# Design review: a minibinder against a HesA/MoeB/ThiF family protein

The target is a HesA/MoeB/ThiF family protein from Bacteroidota.

Target sequence: MWSEKKSERYQRQIILPNFGTEGQKKLLDSKVLVIGVGGLGSVSSLYLTAAGVGTIGLVEKDTVALHNLQRQVLYREDEIGQSKLELAVRSLRRLNSDVTLVPYPCFLTSENAREIIAGYDLVLDCTDNYATRYLINDTCVALGKPFIYASIGDTQGQLAVFNYKPPCSHYRLLYPNEKELVALGNTHKGVLGVLPSVMASLQVNEAVKIITGCGKVLKDILFTIDLSTLETHQFRLPVAPQKQS

Starting minibinder sequence: MTKLEKRSMIKLIKVLAKFFDKEYGEIAEKFDESISDEELLEFARRVNEPQGNLPEAPYKFELIE

Modelled complex:
């Protein structure tokens, strides 16, 4: 329900060219799923909430560890050992009461992915492992849901919008060698703590563009950045010839 | 490969090899357009075989300038 309070809260977005109250209403009516509330998901959930995305699903199972606090800025030192998901919901509710938060205290699995993802307009892939990336990809392709991929390591980030308006690209066209990547696994790589914040903010920006229609969506383009040099590149991805099956 | 495809593939390989492996990234960083098509394709196969960290047809990725 639109109010003068909503006009004041979102004023700085509403006055953007081509955005308006219409754009803000589209955000308030939208449903976005964030898979993982770690380095990427802490920041993406903050900015989706601040922007007034009406419904935000959060998939997370872990508890806070000291080593998270270098980059997972939703969590505090005195919260070590507590549920990330419970803390995230508490913090985000205090940030913006316009937003409906839907917690999923689980890992995403082949048994629950379709049911969870089906309820959302788009998905932010904030996971840190290859197995979950392929699960998200395959589920979103099967359900016809766009998803926003990001990955981070060292000072380098990758970003792409997949499965958006067929014919379109998907994760398997970028990295087809699932067995090898899953077997490679998550090695202990360093990460510059601010890098997740940059990549997550770019994920949120793509979500806002998809929802509002304002701006140009990074459709079928791999964006890369190295924070150590601020070098960026964009590569047009091949697209799949088939429609959603 | 066309000249544009080769330039794009070199850039993609530099970026992706560096993302996954420091040593391969350092090797790829030295590439320029003087590398032969065969040497470039062979490097891509060698990097991709153990780690699966490159697309199947990297020369089809168009660098957007």
């Amino acid at each position: 329900m639109w109010s003068e309070k909503k006009s004041e809260r979102y004023q700085r977005q509403i006055i953007l060219p081509n955005f308006g109250t219409e754009g803000q209403k589209k955000l308030l009516d939208s449903k976005v799923l964030v898979i993982g509330v770690g380095g990427l998901g802490s920041v993406s959930s903050l900015y989706l909430t601040a922007a007034g995305v009406g419904t935000i699903g959060l998939v997370e199972k872990d508890t806070v560890a000291l080593h998270n606090l270098q980059r997972q800025v939703l969590y505090r030192e005195d919260e070590i050992g507590q549920s990330k998901l419970e803390l995230a919901v508490r913090s985000l509710r205090r940030l913006n009461s316009d937003v409906t938060l839907v917690p999923y205290p689980c890992f995403l699995t082949s048994e629950n992915a379709r049911e969870i993802i089906a309820g959302y307009d788009l998905v932010l892939d904030c996971t840190d492992n290859y197995a979950t990336r392929y699960l998200i990809n395959d589920t979103c392709v099967a359900l016809g849901k766009p998803f926003i991929y990001a990955s981070i390591g060292d000072t380098q980030g990758q970003l792409a919008v997949f499965n958006y308006k067929p014919p379109c690209s998907h994760y398997r066209l970028l990295y087809p060698n699932e067995k090898e990547l899953v077997a490679l696994g998550n090695t202990h790589k360093g990460v510059l703590g601010v890098l997740p914040s940059v990549m997550a903010s770019l994920q949120v920006n793509e979500a806002v563009k998809i929802i509002t229609g304002c701006g140009k969506v990074l459709k079928d383009i791999l964006f890369t950045i190295d924070l150590s040099t601020l070098e960026t590149h964009q590569f047009r991805l091949p697209v799949a010839p088939q429609k959603q099956s | 490969m066309t000249k544009l495809e080769k330039r794009s593939m070199i850039k993609l390989i530099k970026v992706l090899a560096k993302f996954f492996d420091k040593e391969y990234g350092e090797i790829a960083e030295k590439f320029d357009e003087s590398i032969s098509d065969e040497e470039l394709l062979e490097f891509a196969r060698r990097v991709n075989e153990p780690q699966g960290n490159l697309p199947e047809a990297p020369y089809k990725f168009e660098l957007i300038e």

All structures and binding outcomes described here are computed predictions, not measurements.

## 1. F19L

The starting design is the current lead. F19L replaces a ring in its first helix that lies against target S151, I152, Q156 and Q158. For this binder, the mutation is predicted to hinder binding severely. The mutant has no reliable pose and is dropped. Leucine is still hydrophobic, so this patch probably needs the breadth of an aromatic ring.

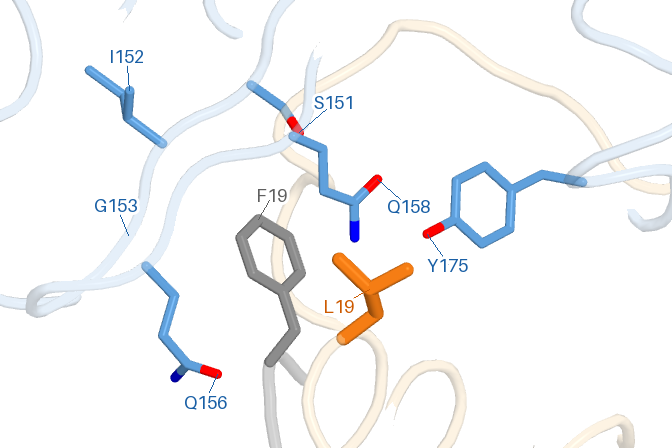
F19L laid onto the earlier design's pose, with the old side chain gray, the new one orange, and target S151, I152, G153, Q156, Q158 and Y175 blue. Throughout, dashed lines are the polar contacts of just the one model drawn; the discussion ignores those that don't recur across predictions.

## 2. K11T

K11T shortens a first-helix side chain that rests on target H233 and F235. As a result, predicted affinity is lost, and K11 stays. Threonine still meets both residues, while a hydrogen bond to target N177 passes from binder N48 to the backbone of binder G52. Lysine's length, charge or greater preference for helices may account for the difference.

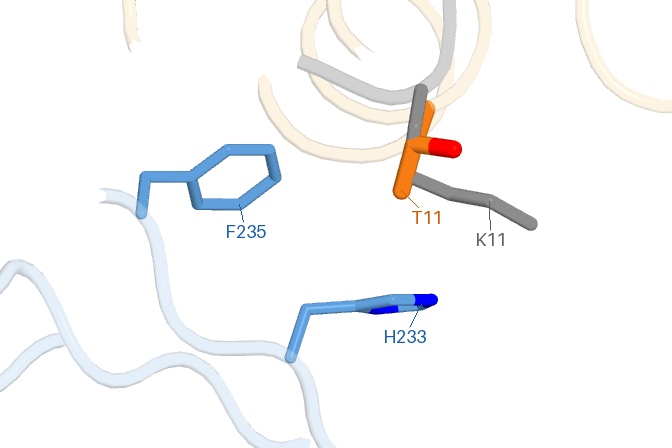
K11T beside target H233 and F235.

## 3. V15N

V15N puts an amide in the first helix where valine contacts target T224, H233 and F235. When binding is modelled, the mutation hurts it badly. No convincing complex forms, and V15 is retained. The likely cost is burying a polar group without suitable hydrogen-bond partners.

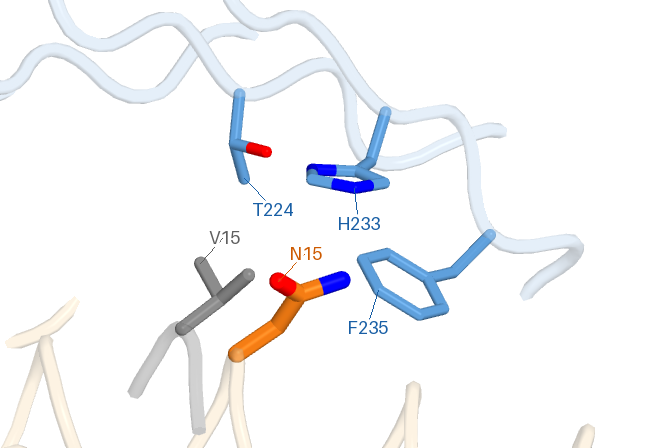
V15N superimposed on the earlier design's pose, with target T224, H233 and F235.

## 4. Q51A

Q51A trims a third-helix residue that only grazes target E180, L181 and L184. In this binder, it is expected to hinder binding greatly. The mutant cannot be placed with confidence and is set aside. Glutamine may help cover the two target leucines, but such light contact does not explain so large a loss.

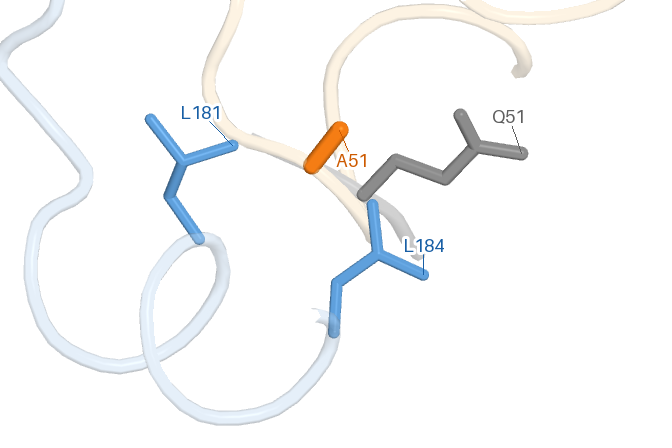
Q51A near target L181 and L184.

## 5. P55I

P55I replaces a binder loop proline that sits against target L174. With this mutation, computed affinity falls, so P55 remains. Isoleucine makes no lasting target contact, and the hydrogen bond from binder N48 to target N177 disappears. Proline restricts the backbone and may hold the loop in a shape that suits the target.

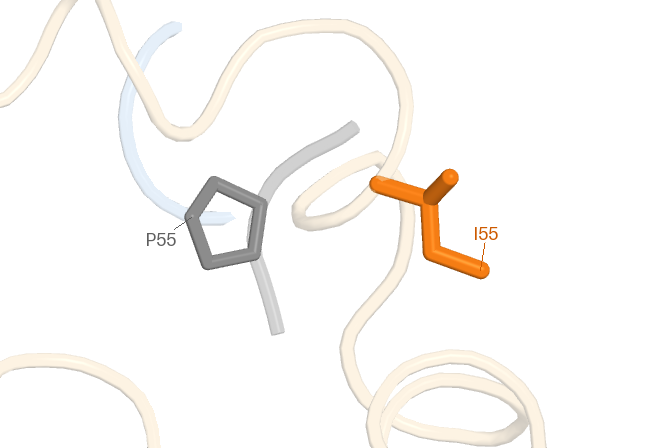
P55I, with the old binder laid onto the new pose and no target residue close enough to draw.

## 6. I64N

I64N alters the binder's C-terminal tail, where isoleucine nestles against target I221, Q234 and R236 and shares a backbone hydrogen bond with Q234. Evaluated computationally, the mutation hurts binding severely. The mutant lacks a dependable pose and is rejected. A nonpolar side chain probably anchors the tail and shelters its backbone pairing from water.

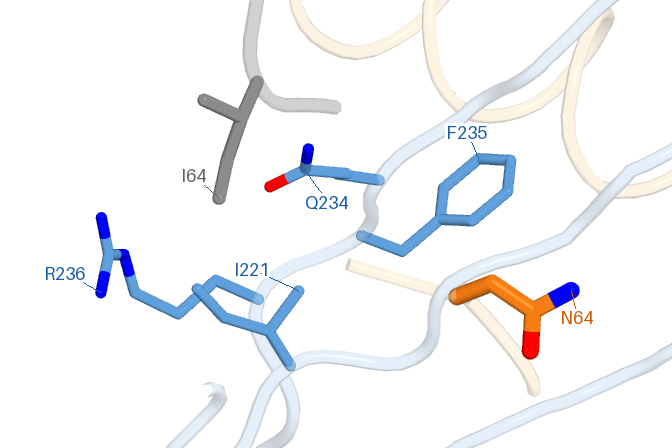
I64N overlaid on the earlier design's pose, with target I221, Q234, F235 and R236.

## 7. L12M

L12M exchanges one hydrophobic residue for another where the first helix meets target F235. For this binder, it is predicted to hinder binding sharply. No well-defined pose emerges, and L12 is kept. Branched leucine may fit the target's ring, or support the binder's fold, in a way that flexible methionine cannot.

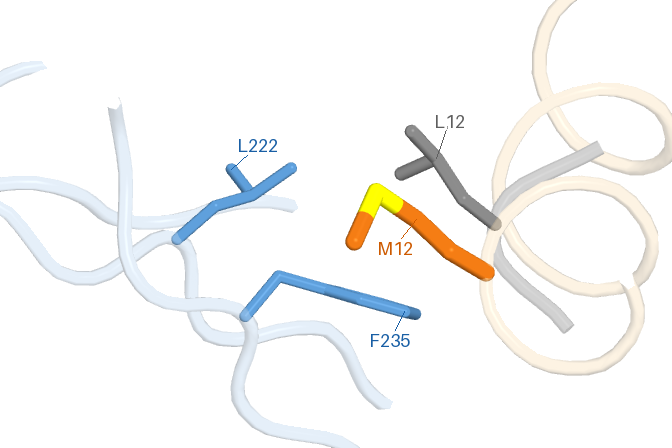
L12M placed on the earlier design's pose, with target L222 and F235.

## 8. N53S

N53S shrinks a binder loop residue that brushes target Y175 and L181. As a result, predicted affinity is gained, and this mutant becomes the current lead. Serine touches the same pair just as lightly, and binder N48 loses its hydrogen bond to target N177. These contacts do not explain the gain, though a smaller residue might ease the loop's fit.

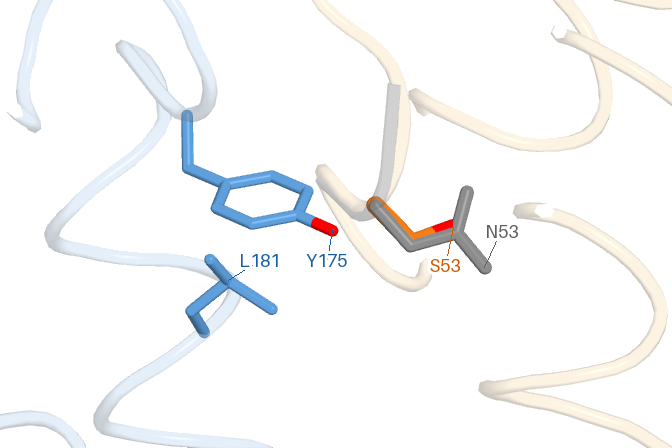
N53S beside target Y175 and L181.

## 9. M9A

M9A cuts back a first-helix residue with no persistent target contact. When binding is modelled, the mutation helps, and it joins N53S in the current lead. Alanine does not engage the target either, so any benefit is presumably indirect. Its strong helical preference may steady the helix that carries binder K11, L12 and V15.

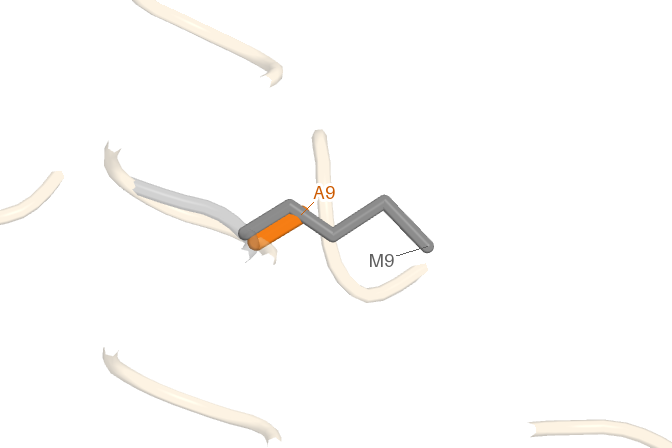
M9A, with no target residue near enough to show.

## 10. I64H

I64H puts a polar ring in the binder's tail, where isoleucine contacts target I221, Q234 and R236. In this binder, it is expected to hinder binding greatly. The mutant finds no credible pose, and I64 stays. Histidine and asparagine differ in size yet fare alike, which suggests that the site needs aliphatic packing.

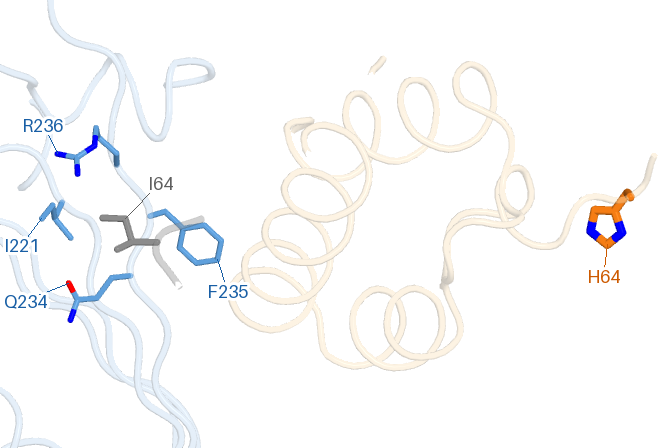
I64H laid onto the earlier design's pose, with target I221, Q234, F235 and R236.

## 11. K11R

K11R keeps the positive charge where the first helix lies over target H233 and F235. Predicted affinity is neither gained nor lost, and the current lead keeps lysine. Arginine contacts the same pair. Set beside K11T, this suggests a preference for a long, basic side chain, without separating length from charge.

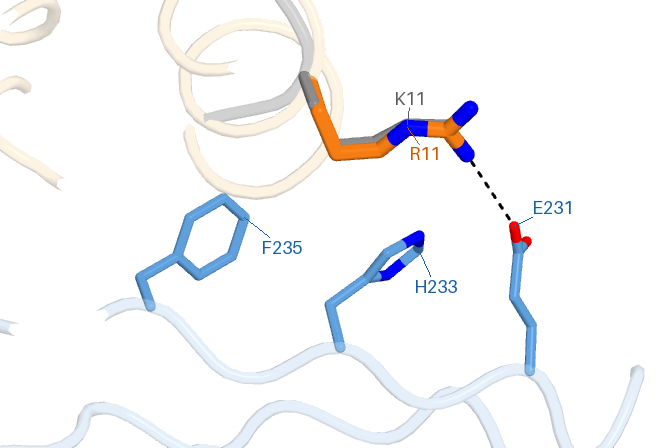
K11R with target E231, H233 and F235.

## 12. P50E

P50E replaces a third-helix proline that skims target E180. Evaluated computationally, it helps binding and enters the current lead alongside N53S and M9A. Glutamate forms no stable target contact, so the interface offers no direct explanation. Proline lacks the backbone hydrogen used in helical hydrogen bonds, and replacing it may settle the helix next to binder Q51.

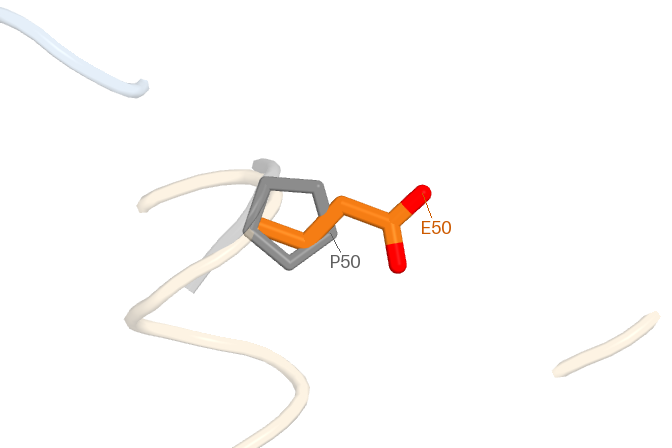
P50E, with no target residue within drawing range.

## 13. L63Y

L63Y enlarges a binder tail residue that leans on target H233 and F235. For this binder, the mutation is predicted to be binding-neutral and is not carried forward. Tyrosine keeps both contacts and adds a hydrogen bond to target H233, while binder F61 picks up target F235. The new bond may only repay the cost of taking its partners out of water.

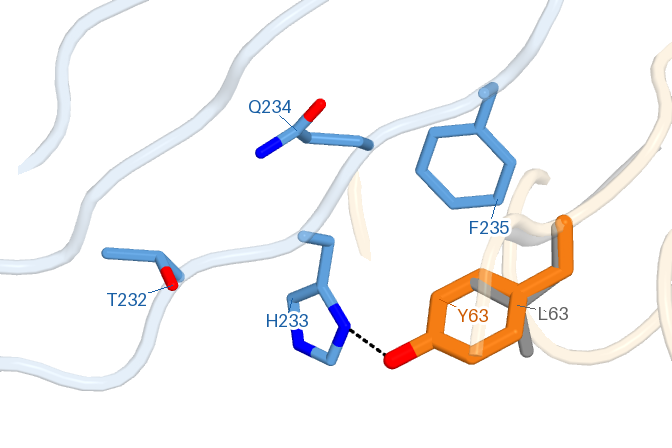
L63Y alongside target T232, H233, Q234 and F235.

## 14. E56Y

E56Y changes a binder loop residue in faint contact with target P176 and N177. Computed affinity stays about the same, and so E56 remains. Tyrosine lies against both residues and hydrogen-bonds to N177. Binder N48 also bonds to target N177, and binder L16 reaches target Y175. The added contacts may be too peripheral to matter.

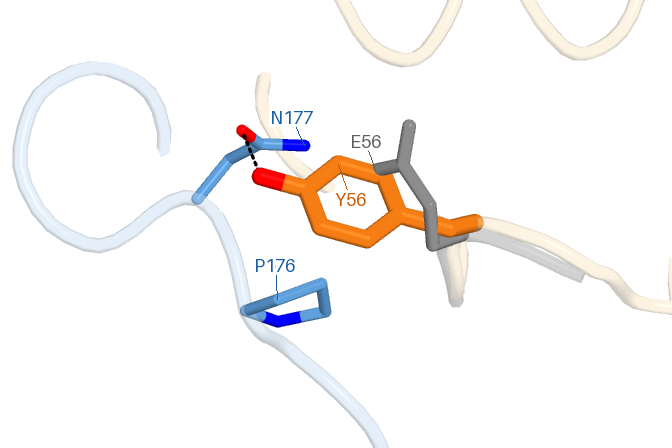
E56Y next to target P176 and N177.

## 15. F61A

F61A removes a ring in the binder's tail that covers target L174, L237 and P238. When binding is modelled, it neither helps nor hurts, and F61 is retained. Alanine only brushes target F235, R236, L237 and P238, while binder P55 comes to rest on target L174. That contact may partly compensate for the missing ring.

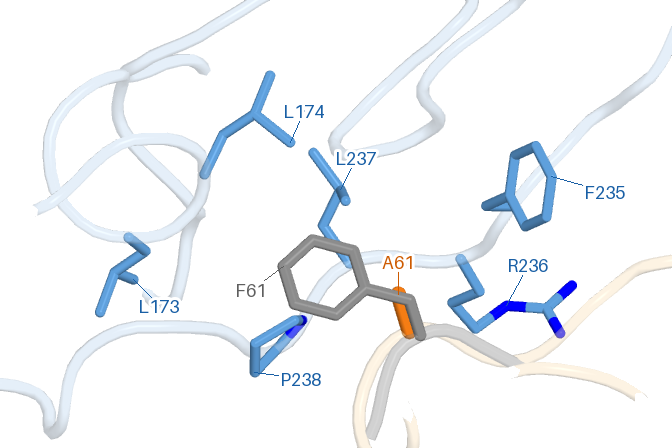
F61A among target L173, L174, F235, R236, L237 and P238.

## 16. N48M

N48M replaces a third-helix amide that, in the current lead, hardly reaches target N177 and E180. For this binder, it is expected to be binding-neutral and is not adopted. Methionine lies against target N177 and makes a backbone hydrogen bond with it. As with E56Y, closer contact here appears to add little.

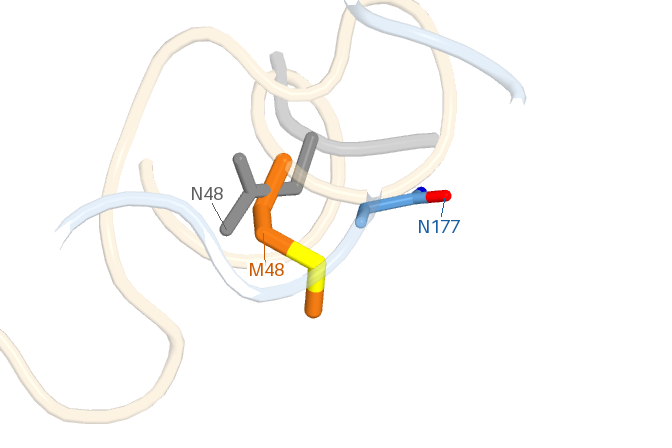
N48M beside target N177.

## The resulting design

The best design overall carries M9A, P50E and N53S. It has a confidently modelled interface and is predicted to bind far better than the start.

Final sequence: MTKLEKRSAIKLIKVLAKFFDKEYGEIAEKFDESISDEELLEFARRVNEEQGSLPEAPYKFELIE

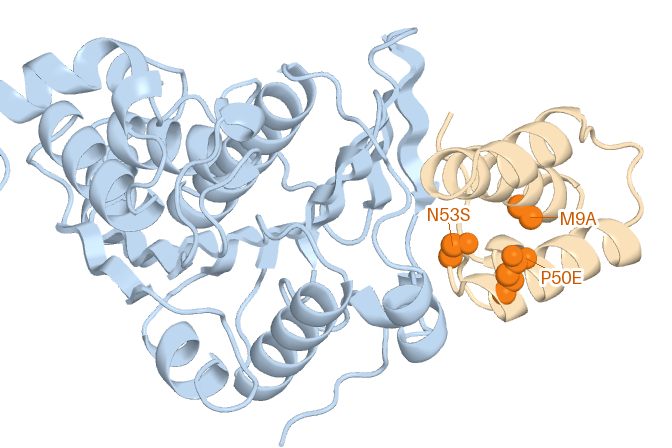
The whole final complex, with the target pale blue, the binder pale orange and side chains that differ from the start as orange spheres.

## What this target wants from a binder

The predictions favor a helix that presents closely fitting hydrophobic residues to the target's strands: L12 on target F235, V15 on target T224 and H233, and aromatic F19 on target S151, I152, Q156 and Q158. A long, basic residue suits binder position 11. Binder K18 forms a salt bridge with target D226, and binder F20 contacts target Y130, Y175 and L181, though neither is tested by mutation.

In the tail, the predictions favor aliphatic I64, with the backbones of binder E62 and I64 paired to target R236 and Q234. Binder positions 61 and 63 accept alanine and tyrosine, respectively. Elsewhere, binder P55 is worth keeping, as is Q51, which in the final complex rests on target L184 and shares a backbone hydrogen bond with target L181.

The predictions argue against polar residues at binder positions 15 and 64, and against even the conservative mutations L12M and F19L. Extra hydrogen bonds to target N177 or H233 bring no clear benefit. The modelled gains come from A9, E50 and S53, which have little or no target contact and may instead support the binder's shape.